# Nanobody replacements against a J domain-containing protein from Emiliania huxleyi

The target is a J domain-containing protein from Emiliania huxleyi.

Target sequence: MNPTNAAQALLKSLDDLIEFRPGTKWAKAVERILEASDHYAVLGLTPEAVSADPSAPKQKYKRLALEVHPDKNKAGGAEAAFKKLNEAHETLSDSKKRREYD

Starting nanobody, numbered sequentially along the chain: QVQLQESGGGLVQAGDSLRLSCTTSGSDSFILKMGWFRQAPGEEREFGASIFADGDTNYADSVKGRFTISRDNAKNTVYLQMNSLKAEDTAVYYCAAGAAGSRYQGTRFDYWGQGTQVTVSS

The predicted pose of the binder on its target:
């Protein structure tokens, strides 16, 4: 391994630890999704809101996906939060899957 | 499926500028990010730049400061402005997209264009 490349990789890793540490907006977004108790909570919706606007899960997903995308958010758990977000979106955007989930 | 169409490639002289465009169509889901890669003869495909739907960008060190990626979300088009071109920038440039409904759920680039040739003469 080239020593300069190793030093640059270490500096990047240290910068990520600072930028994405607990308490930052990045870490809080991940934690909220990981702690959500159901698919509605993941998307910040109620069953009533989805019934009134079937497009609401997709609209919430678009914003949240950018907040926890593993390439943008390096906080611990970001990949798991992104997976959980994708599952909530898939379930609540499909009327059959939503019925079975409810 | 997402389809990508590059345009704007060509032959230019060292020091010139060139702007590439990539338009998406046939999208079946939210496109989370787009990017440009390049491949010189005999080399592996190399990351150049990427841009997320919210405008967040990332650049390879080799092009940082010379290339600018931008996005027009209303037109589903991403641009690569290439300034101060050098002979070593000669390559086929590929547009790529990561979409939420794809196999990797937008964590990687799942869709690729055919490529557009950029040749920089010295």
């Amino acid at each position: 391994m080239n020593p300069t490349n190793a030093a640059q990789a270490l500096l990047k890793s240290l910068d990520d630890l600072i930028e994405f540490r607990p308490g930052t907006k990045w870490a809080k977004a991940v934690e909220r999704i990981l702690e959500a108790s159901d698919h509605y909570a993941v998307l910040g919706l109620t069953p009533e809101a989805v019934s009134a606007d079937p497009s609401a899960p997709k609209q919430k997903y678009k914003r949240l996906a950018l907040e926890v995308h593993p390439d943008k958010n390096k906080a611990g758990g970001a990949e798991a939060a992104f997976k959980k977000l994708n599952e909530a979106h898939e379930t609540l955007s499909d009327s059959k899957k939503r019925r079975e989930y409810d | 499926q997402v389809q990508l169409q590059e345009s704007g490639g060509g032959l230019v002289q060292a020091g010139d500028s060139l702007r590439l465009s990539c338009t998406t169509s046939g999208s079946d889901s939210f496109i989370l990010k787009m990017g440009w890669f390049r491949q010189a003869p005999g080399e592996e495909r190399e990351f150049g730049a990427s841009i997320f739907a919210d405008g967040d960008t990332n650049y390879a060190d080799s092009v940082k400061g010379r290339f600018t990626i931008s996005r027009d979300n209303a037109k589903n088009t991403v641009y690569l402005q290439m300034n101060s071109l050098k002979a070593e920038d000669t390559a086929v440039y590929y547009c790529a997209a990561g979409a939420a409904g794809s196999r990797y759920q937008g964590t990687r680039f799942d869709y690729w264009g055919q490529g557009t040739q950029v040749t920089v003469s010295s």

All structures and binding outcomes described here are computed, and none comes from a measurement.

## 1. G106S

G106S is predicted to impair binding relative to the starting design. Gly106, in the binder's CDR3, makes a backbone hydrogen bond to target His69, whereas the serine design cannot be placed reliably on the target. The loop may need glycine's small size or backbone freedom in this arrangement. The starting design remains the running best.

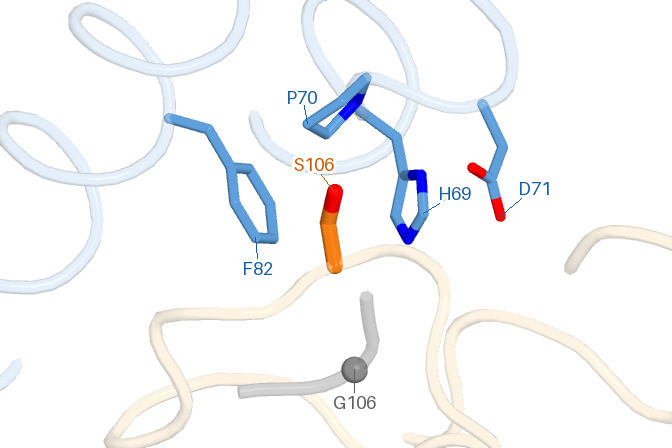
G106S overlaid on the earlier pose, with the old side chain gray, the new one orange, and target His69, Pro70, Asp71 and Phe82 blue. These views use one predicted model apiece and draw its polar contacts as dashes; the text follows the consensus of the predictions, so the two can differ.

## 2. L32I/F52W/A100S

L32I/F52W/A100S is a better predicted binder and becomes the running best. In CDR1, Leu32 only grazes the target, while Ile32 rests against target Ala65, Leu66 and His69. In CDR2, Trp52 covers the same target residues as Phe52 (Leu66, His69, Asp71 and Lys72) with a larger ring system. In CDR3, Ser100 keeps alanine's contact with target Tyr61 and adds a hydrogen bond to it.

The pose also shifts. Binder Tyr104 gains a hydrogen bond to target Asp71, binder Lys33 loses its salt bridge to that residue, and binder Gln105 releases target Asn86 and Glu90. Closer packing and new hydrogen bonds plausibly outweigh these losses, although this comparison isolates no single replacement.

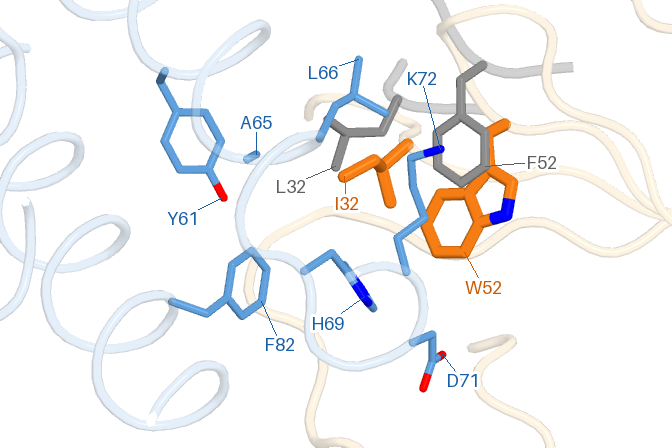
F52W and L32I among target residues including Ala65, Leu66, His69, Asp71 and Lys72.

## 3. D54N/D56Y

D54N/D56Y brings a large predicted loss. In the running best, both CDR2 aspartates form salt bridges with target Lys72, and Asp54 also lies against target Leu66. Asparagine and tyrosine are neutral, so removing the charges that meet this lysine may explain why no dependable complex emerges.

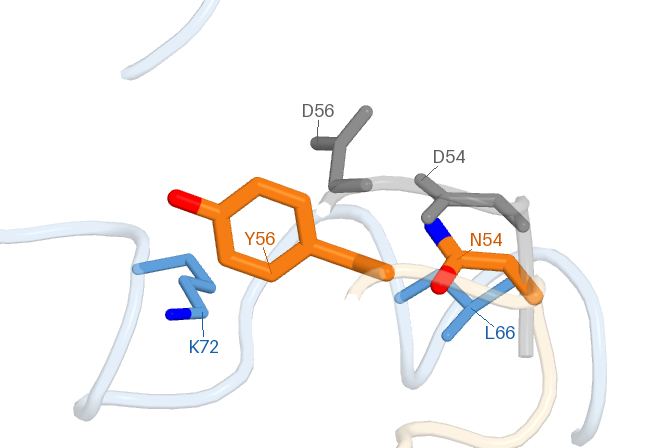
D54N and D56Y beside target Leu66 and Lys72.

## 4. W52Y/S100A/Y104F

W52Y/S100A/Y104F is expected to hurt binding severely, and its placement is uncertain. Tyrosine offers less ring surface than Trp52 to target Leu66, His69, Asp71 and Lys72. The other replacements strip hydroxyl groups from binder Ser100 and Tyr104, which hydrogen-bond to target Tyr61 and Asp71, respectively. Any of these changes could contribute.

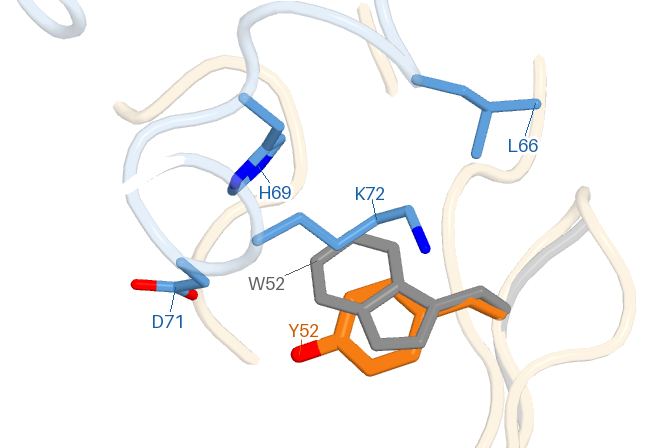
W52Y superposed on the earlier pose, with target Leu66, His69, Asp71 and Lys72.

## 5. I32L

I32L is a far poorer predicted binder than the running best. Ile32 sits against target Ala65, Leu66 and His69, and restoring leucine leaves no well-defined binding mode. The two side chains are isomers, which suggests that shape matters: isoleucine branches closer to the backbone. Leucine is accommodated in the starting design, so the preference may depend on Trp52, Ser100 or the shifted pose.

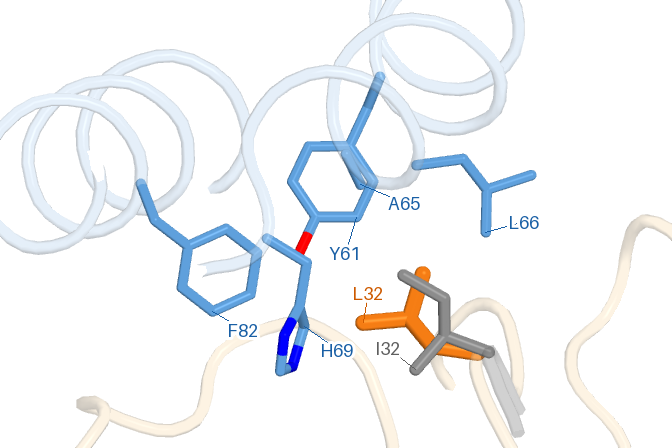
I32L with target Tyr61, Ala65, Leu66, His69 and Phe82.

## 6. D54F

D54F is predicted to impair binding greatly. Phenylalanine could in principle take over aspartate's contact with target Leu66, but it cannot form the salt bridge to target Lys72. The design has no reliable pose, consistent with a cost from the missing charge, the added bulk or both.

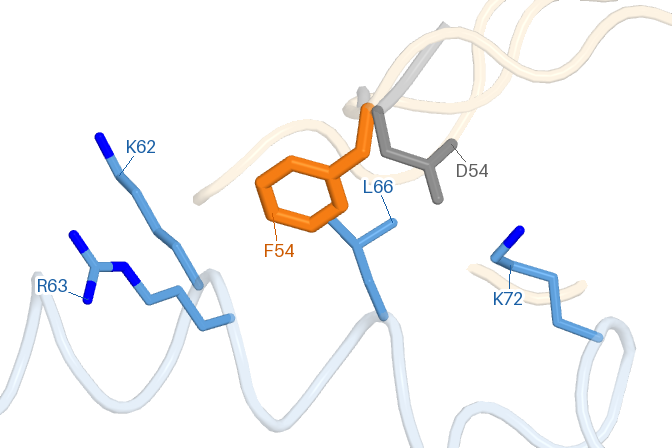
D54F laid onto the earlier pose near target Lys62, Arg63, Leu66 and Lys72.

## 7. W52L/D54M

With W52L/D54M, the predicted loss is large and the complex is poorly defined. Leucine lacks the flat face that binder Trp52 presents to target Leu66, His69, Asp71 and Lys72, and methionine lacks the charge that binder Asp54 offers to Lys72. Hydrophobic character alone appears insufficient in this part of CDR2.

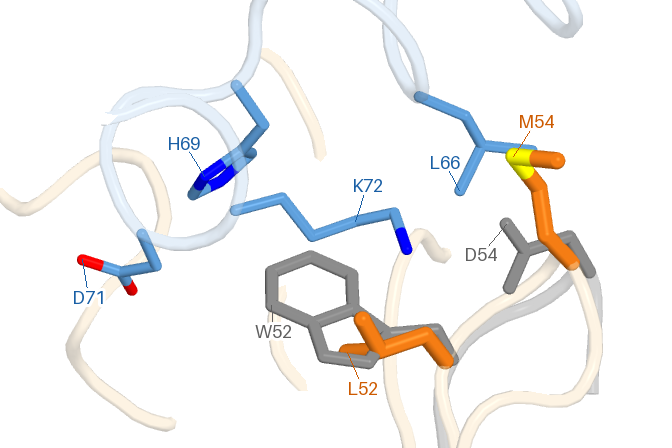
W52L and D54M overlaid on the earlier pose, with target Leu66, His69, Asp71 and Lys72.

## 8. D54Q

D54Q gives a much poorer predicted binder, with no settled position on the target. Glutamine is polar and can hydrogen-bond, but it is neutral and longer than aspartate. Polarity therefore seems a poor substitute for a short acidic side chain that both touches target Leu66 and pairs with target Lys72.

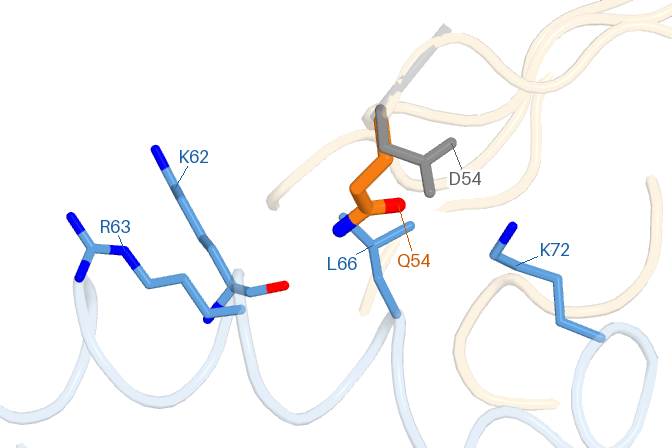
D54Q set onto the earlier pose beside target Lys62, Arg63, Leu66 and Lys72.

## 9. D28T/R108L

D28T/R108L is expected to hurt binding greatly, and its contacts cannot be assigned. In the running best, CDR1 Asp28 has a backbone hydrogen bond with target Lys58, while CDR3 Arg108 lies against target Asp71 and forms a salt bridge with it. Threonine could retain a backbone bond, but leucine cannot pair with an acid. That lost pairing is a plausible cause, though it is not tested alone.

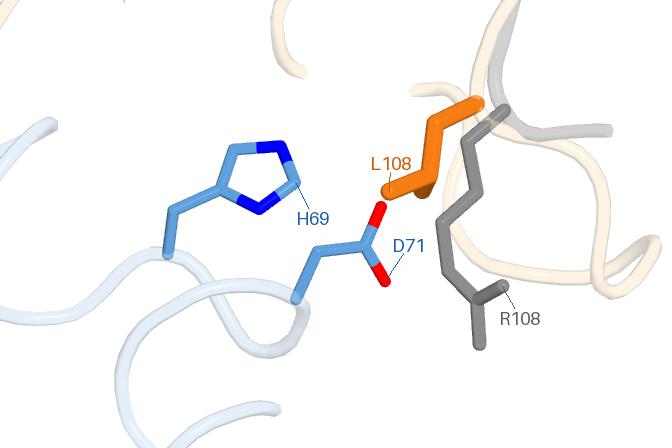
R108L superposed on the earlier pose, with target His69 and Asp71.

## 10. D28E/F30P/I32D

D28E/F30P/I32D produces a large predicted loss, without a trustworthy pose. These CDR1 positions otherwise meet target Lys58 through Asp28, target Tyr61 and Lys62 through Phe30, and target Ala65, Leu66 and His69 through Ile32. Glutamate lengthens position 28, proline removes an aromatic ring and constrains the backbone, and aspartate brings charge to a largely nonpolar patch. Their effects cannot be separated.

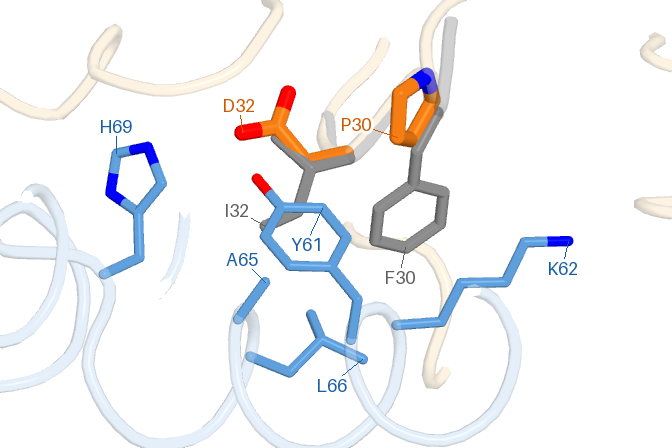
I32D and F30P overlaid on the earlier pose, with target Tyr61, Lys62, Ala65, Leu66 and His69.

## 11. I32Y/D54N

I32Y/D54N is predicted to impair binding severely and yields no convincing complex. Tyrosine may be too large for the place Ile32 occupies against target Ala65, Leu66 and His69. Asparagine nearly preserves the shape of binder Asp54 but gives up its salt bridge with target Lys72. Either replacement could account for the result.

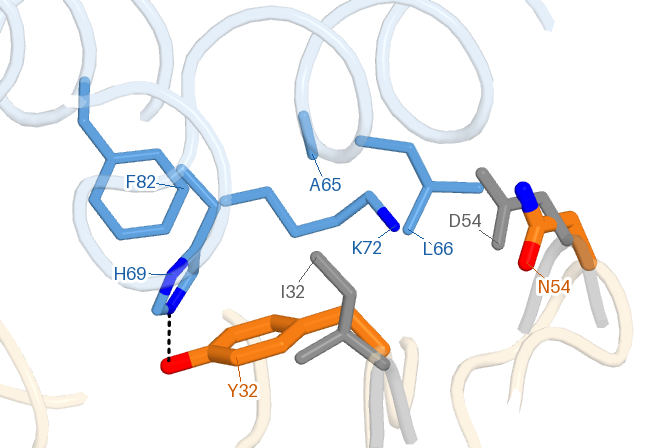
I32Y and D54N with target Ala65, Leu66, His69, Lys72 and Phe82.

## 12. I32W

I32W is a far poorer predicted binder. The contacts of Ile32 with target Ala65, Leu66 and His69 give way to an uncertain placement. Since both leucine and tryptophan fare badly as lone replacements, this patch appears to select for isoleucine's compact, branched shape more than for hydrophobic surface.

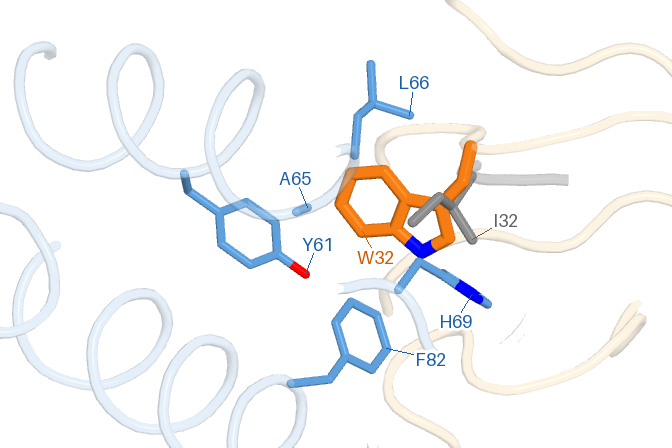
I32W beside target Tyr61, Ala65, Leu66, His69 and Phe82.

## 13. R103T/T107N

R103T/T107N is predicted to improve binding, and both replacements join those of design 2 in the running best. Neither CDR3 position holds a consistent target contact just before or after the change, although Thr107 touches target Pro70 and Phe82 in the starting design. The contacts do not explain the gain; an indirect effect on loop shape or charge is possible.

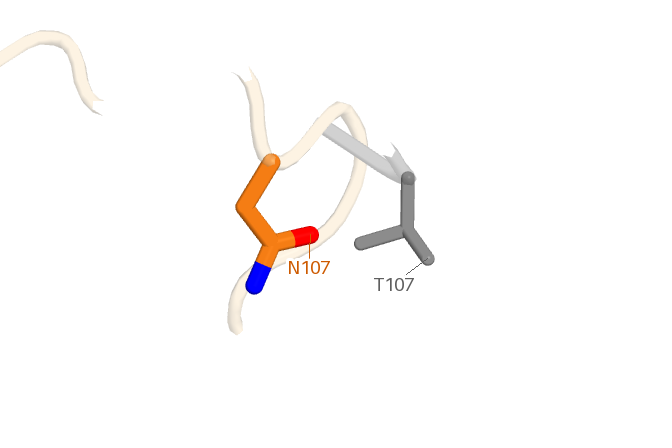
T107N with the old binder laid onto the new pose and no target residue near enough to draw.

## 14. F30Q

F30Q causes a large predicted loss against the new running best. Binder Phe30 leans on target Tyr61 and Lys62, where a ring can meet another aromatic group and the hydrocarbon part of a lysine. The glutamine design has no reliable pose, probably because a flexible, polar side chain cannot supply that packing.

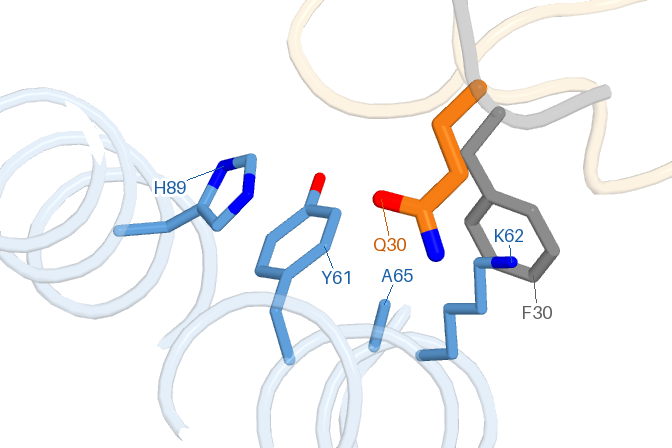
F30Q overlaid on the earlier pose, with target Tyr61, Lys62, Ala65 and His89.

## 15. D28E/W52K/Y104H

D28E/W52K/Y104H is expected to hurt binding severely, leaving the interface unresolved. In the running best, Asp28 only brushes target Lys58, and Trp52 still covers target Leu66, His69, Asp71 and Lys72. Binder Tyr104 nestles against target His69, Pro70, Asp71, Glu79 and Phe82 and hydrogen-bonds to Asp71. Lysine at 52 removes a ring and may repel target Lys72, while histidine at 104 has less reach than tyrosine. These are likelier causes than D28E, but neither is isolated.

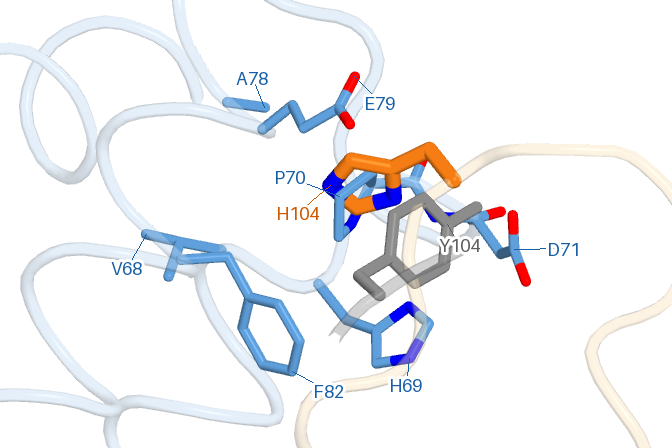
Y104H laid onto the earlier pose among target residues including His69, Pro70, Asp71, Glu79 and Phe82.

## 16. D28E/I32F/D54E

D28E/I32F/D54E is a much poorer predicted binder. Glu28 skims target Lys58 as aspartate does, and Glu54 retains both the contact with target Leu66 and the salt bridge to target Lys72. Phe32, however, keeps only target His69, losing Ala65 and Leu66. Binder Ser100 also loses its hydrogen bond to target Tyr61, and binder Gly101 its backbone hydrogen bond to target Asn86. A ring at 32 may disturb the seating of both loops, although the longer acids could contribute.

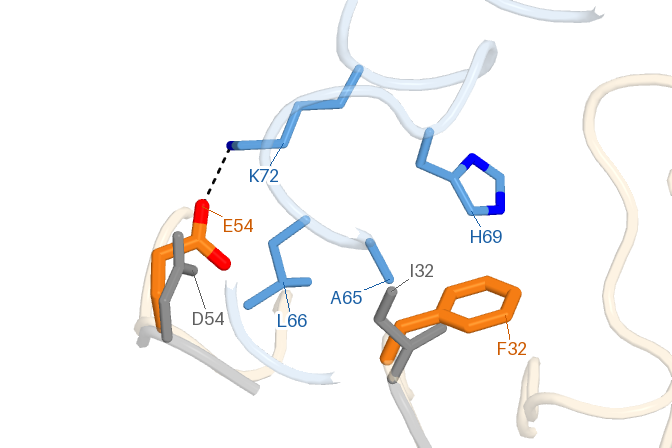
I32F and D54E with target Ala65, Leu66, His69 and Lys72.

## 17. G106S

G106S gives a predicted gain and is carried forward. Gly106 has no persistent target contact in the running best, and Ser106 only grazes target Asp71, while binder Ile32 loses its contact with target His69. These changes do not account for the improvement. The same replacement is a predicted loss in design 1, where the glycine hydrogen-bonds to His69, so release from that role may make room for serine.

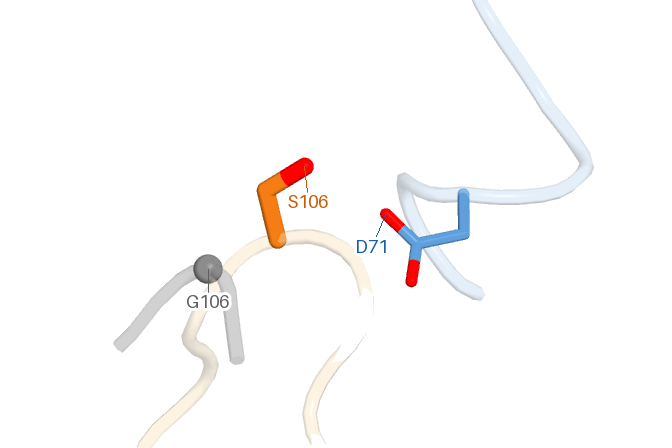
G106S next to target Asp71.

## The final design and what the predictions favor

Design 17 is the best overall. It carries L32I/F52W/A100S/R103T/G106S/T107N, has a confidently modelled interface and is a far better predicted binder than the starting nanobody.

Final sequence: QVQLQESGGGLVQAGDSLRLSCTTSGSDSFIIKMGWFRQAPGEEREFGASIWADGDTNYADSVKGRFTISRDNAKNTVYLQMNSLKAEDTAVYYCAAGASGSTYQSNRFDYWGQGTQVTVSS

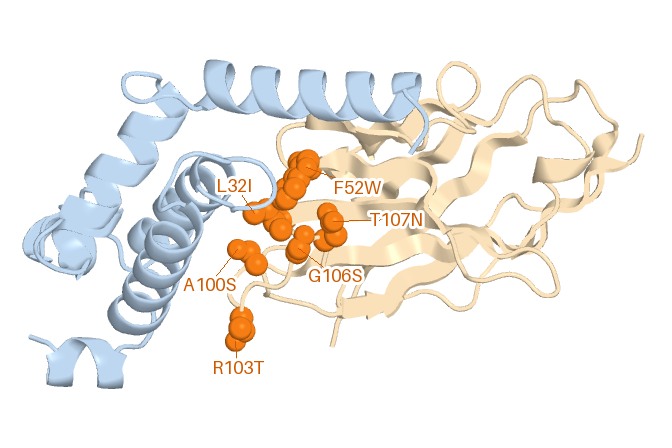
The final complex, with the target pale blue, the binder pale orange and side chains that differ from the start as orange spheres.

In CDR1, the predictions favor an aromatic Phe30 against target Tyr61 and Lys62, and a compact, branched Ile32 against target Ala65 and Leu66. Binder Asp28 adds a backbone hydrogen bond with target Lys58, and binder Lys33 again pairs with target Asp71. In CDR2, they favor the broad ring of Trp52 over target Leu66, His69, Asp71 and Lys72, with acidic Asp54 and Asp56 meeting that lysine.

In CDR3, the favored arrangement has a small, polar Ser100 hydrogen-bonded to target Tyr61, and Tyr104 lying against target Pro70, Phe82 and their neighbors while bonding to Asp71. Binder Gly101 and Asn107 add backbone hydrogen bonds to target Tyr61 and Asp71, respectively. Small polar residues at 103, 106 and 107 suit this background for reasons the contacts leave open.

The predictions argue most directly against leucine or tryptophan at binder position 32, a neutral residue at 54 and glutamine at 30. Replacing Trp52, Asp56, Tyr104 or Arg108 also looks unfavorable, though that evidence comes only from combined replacements.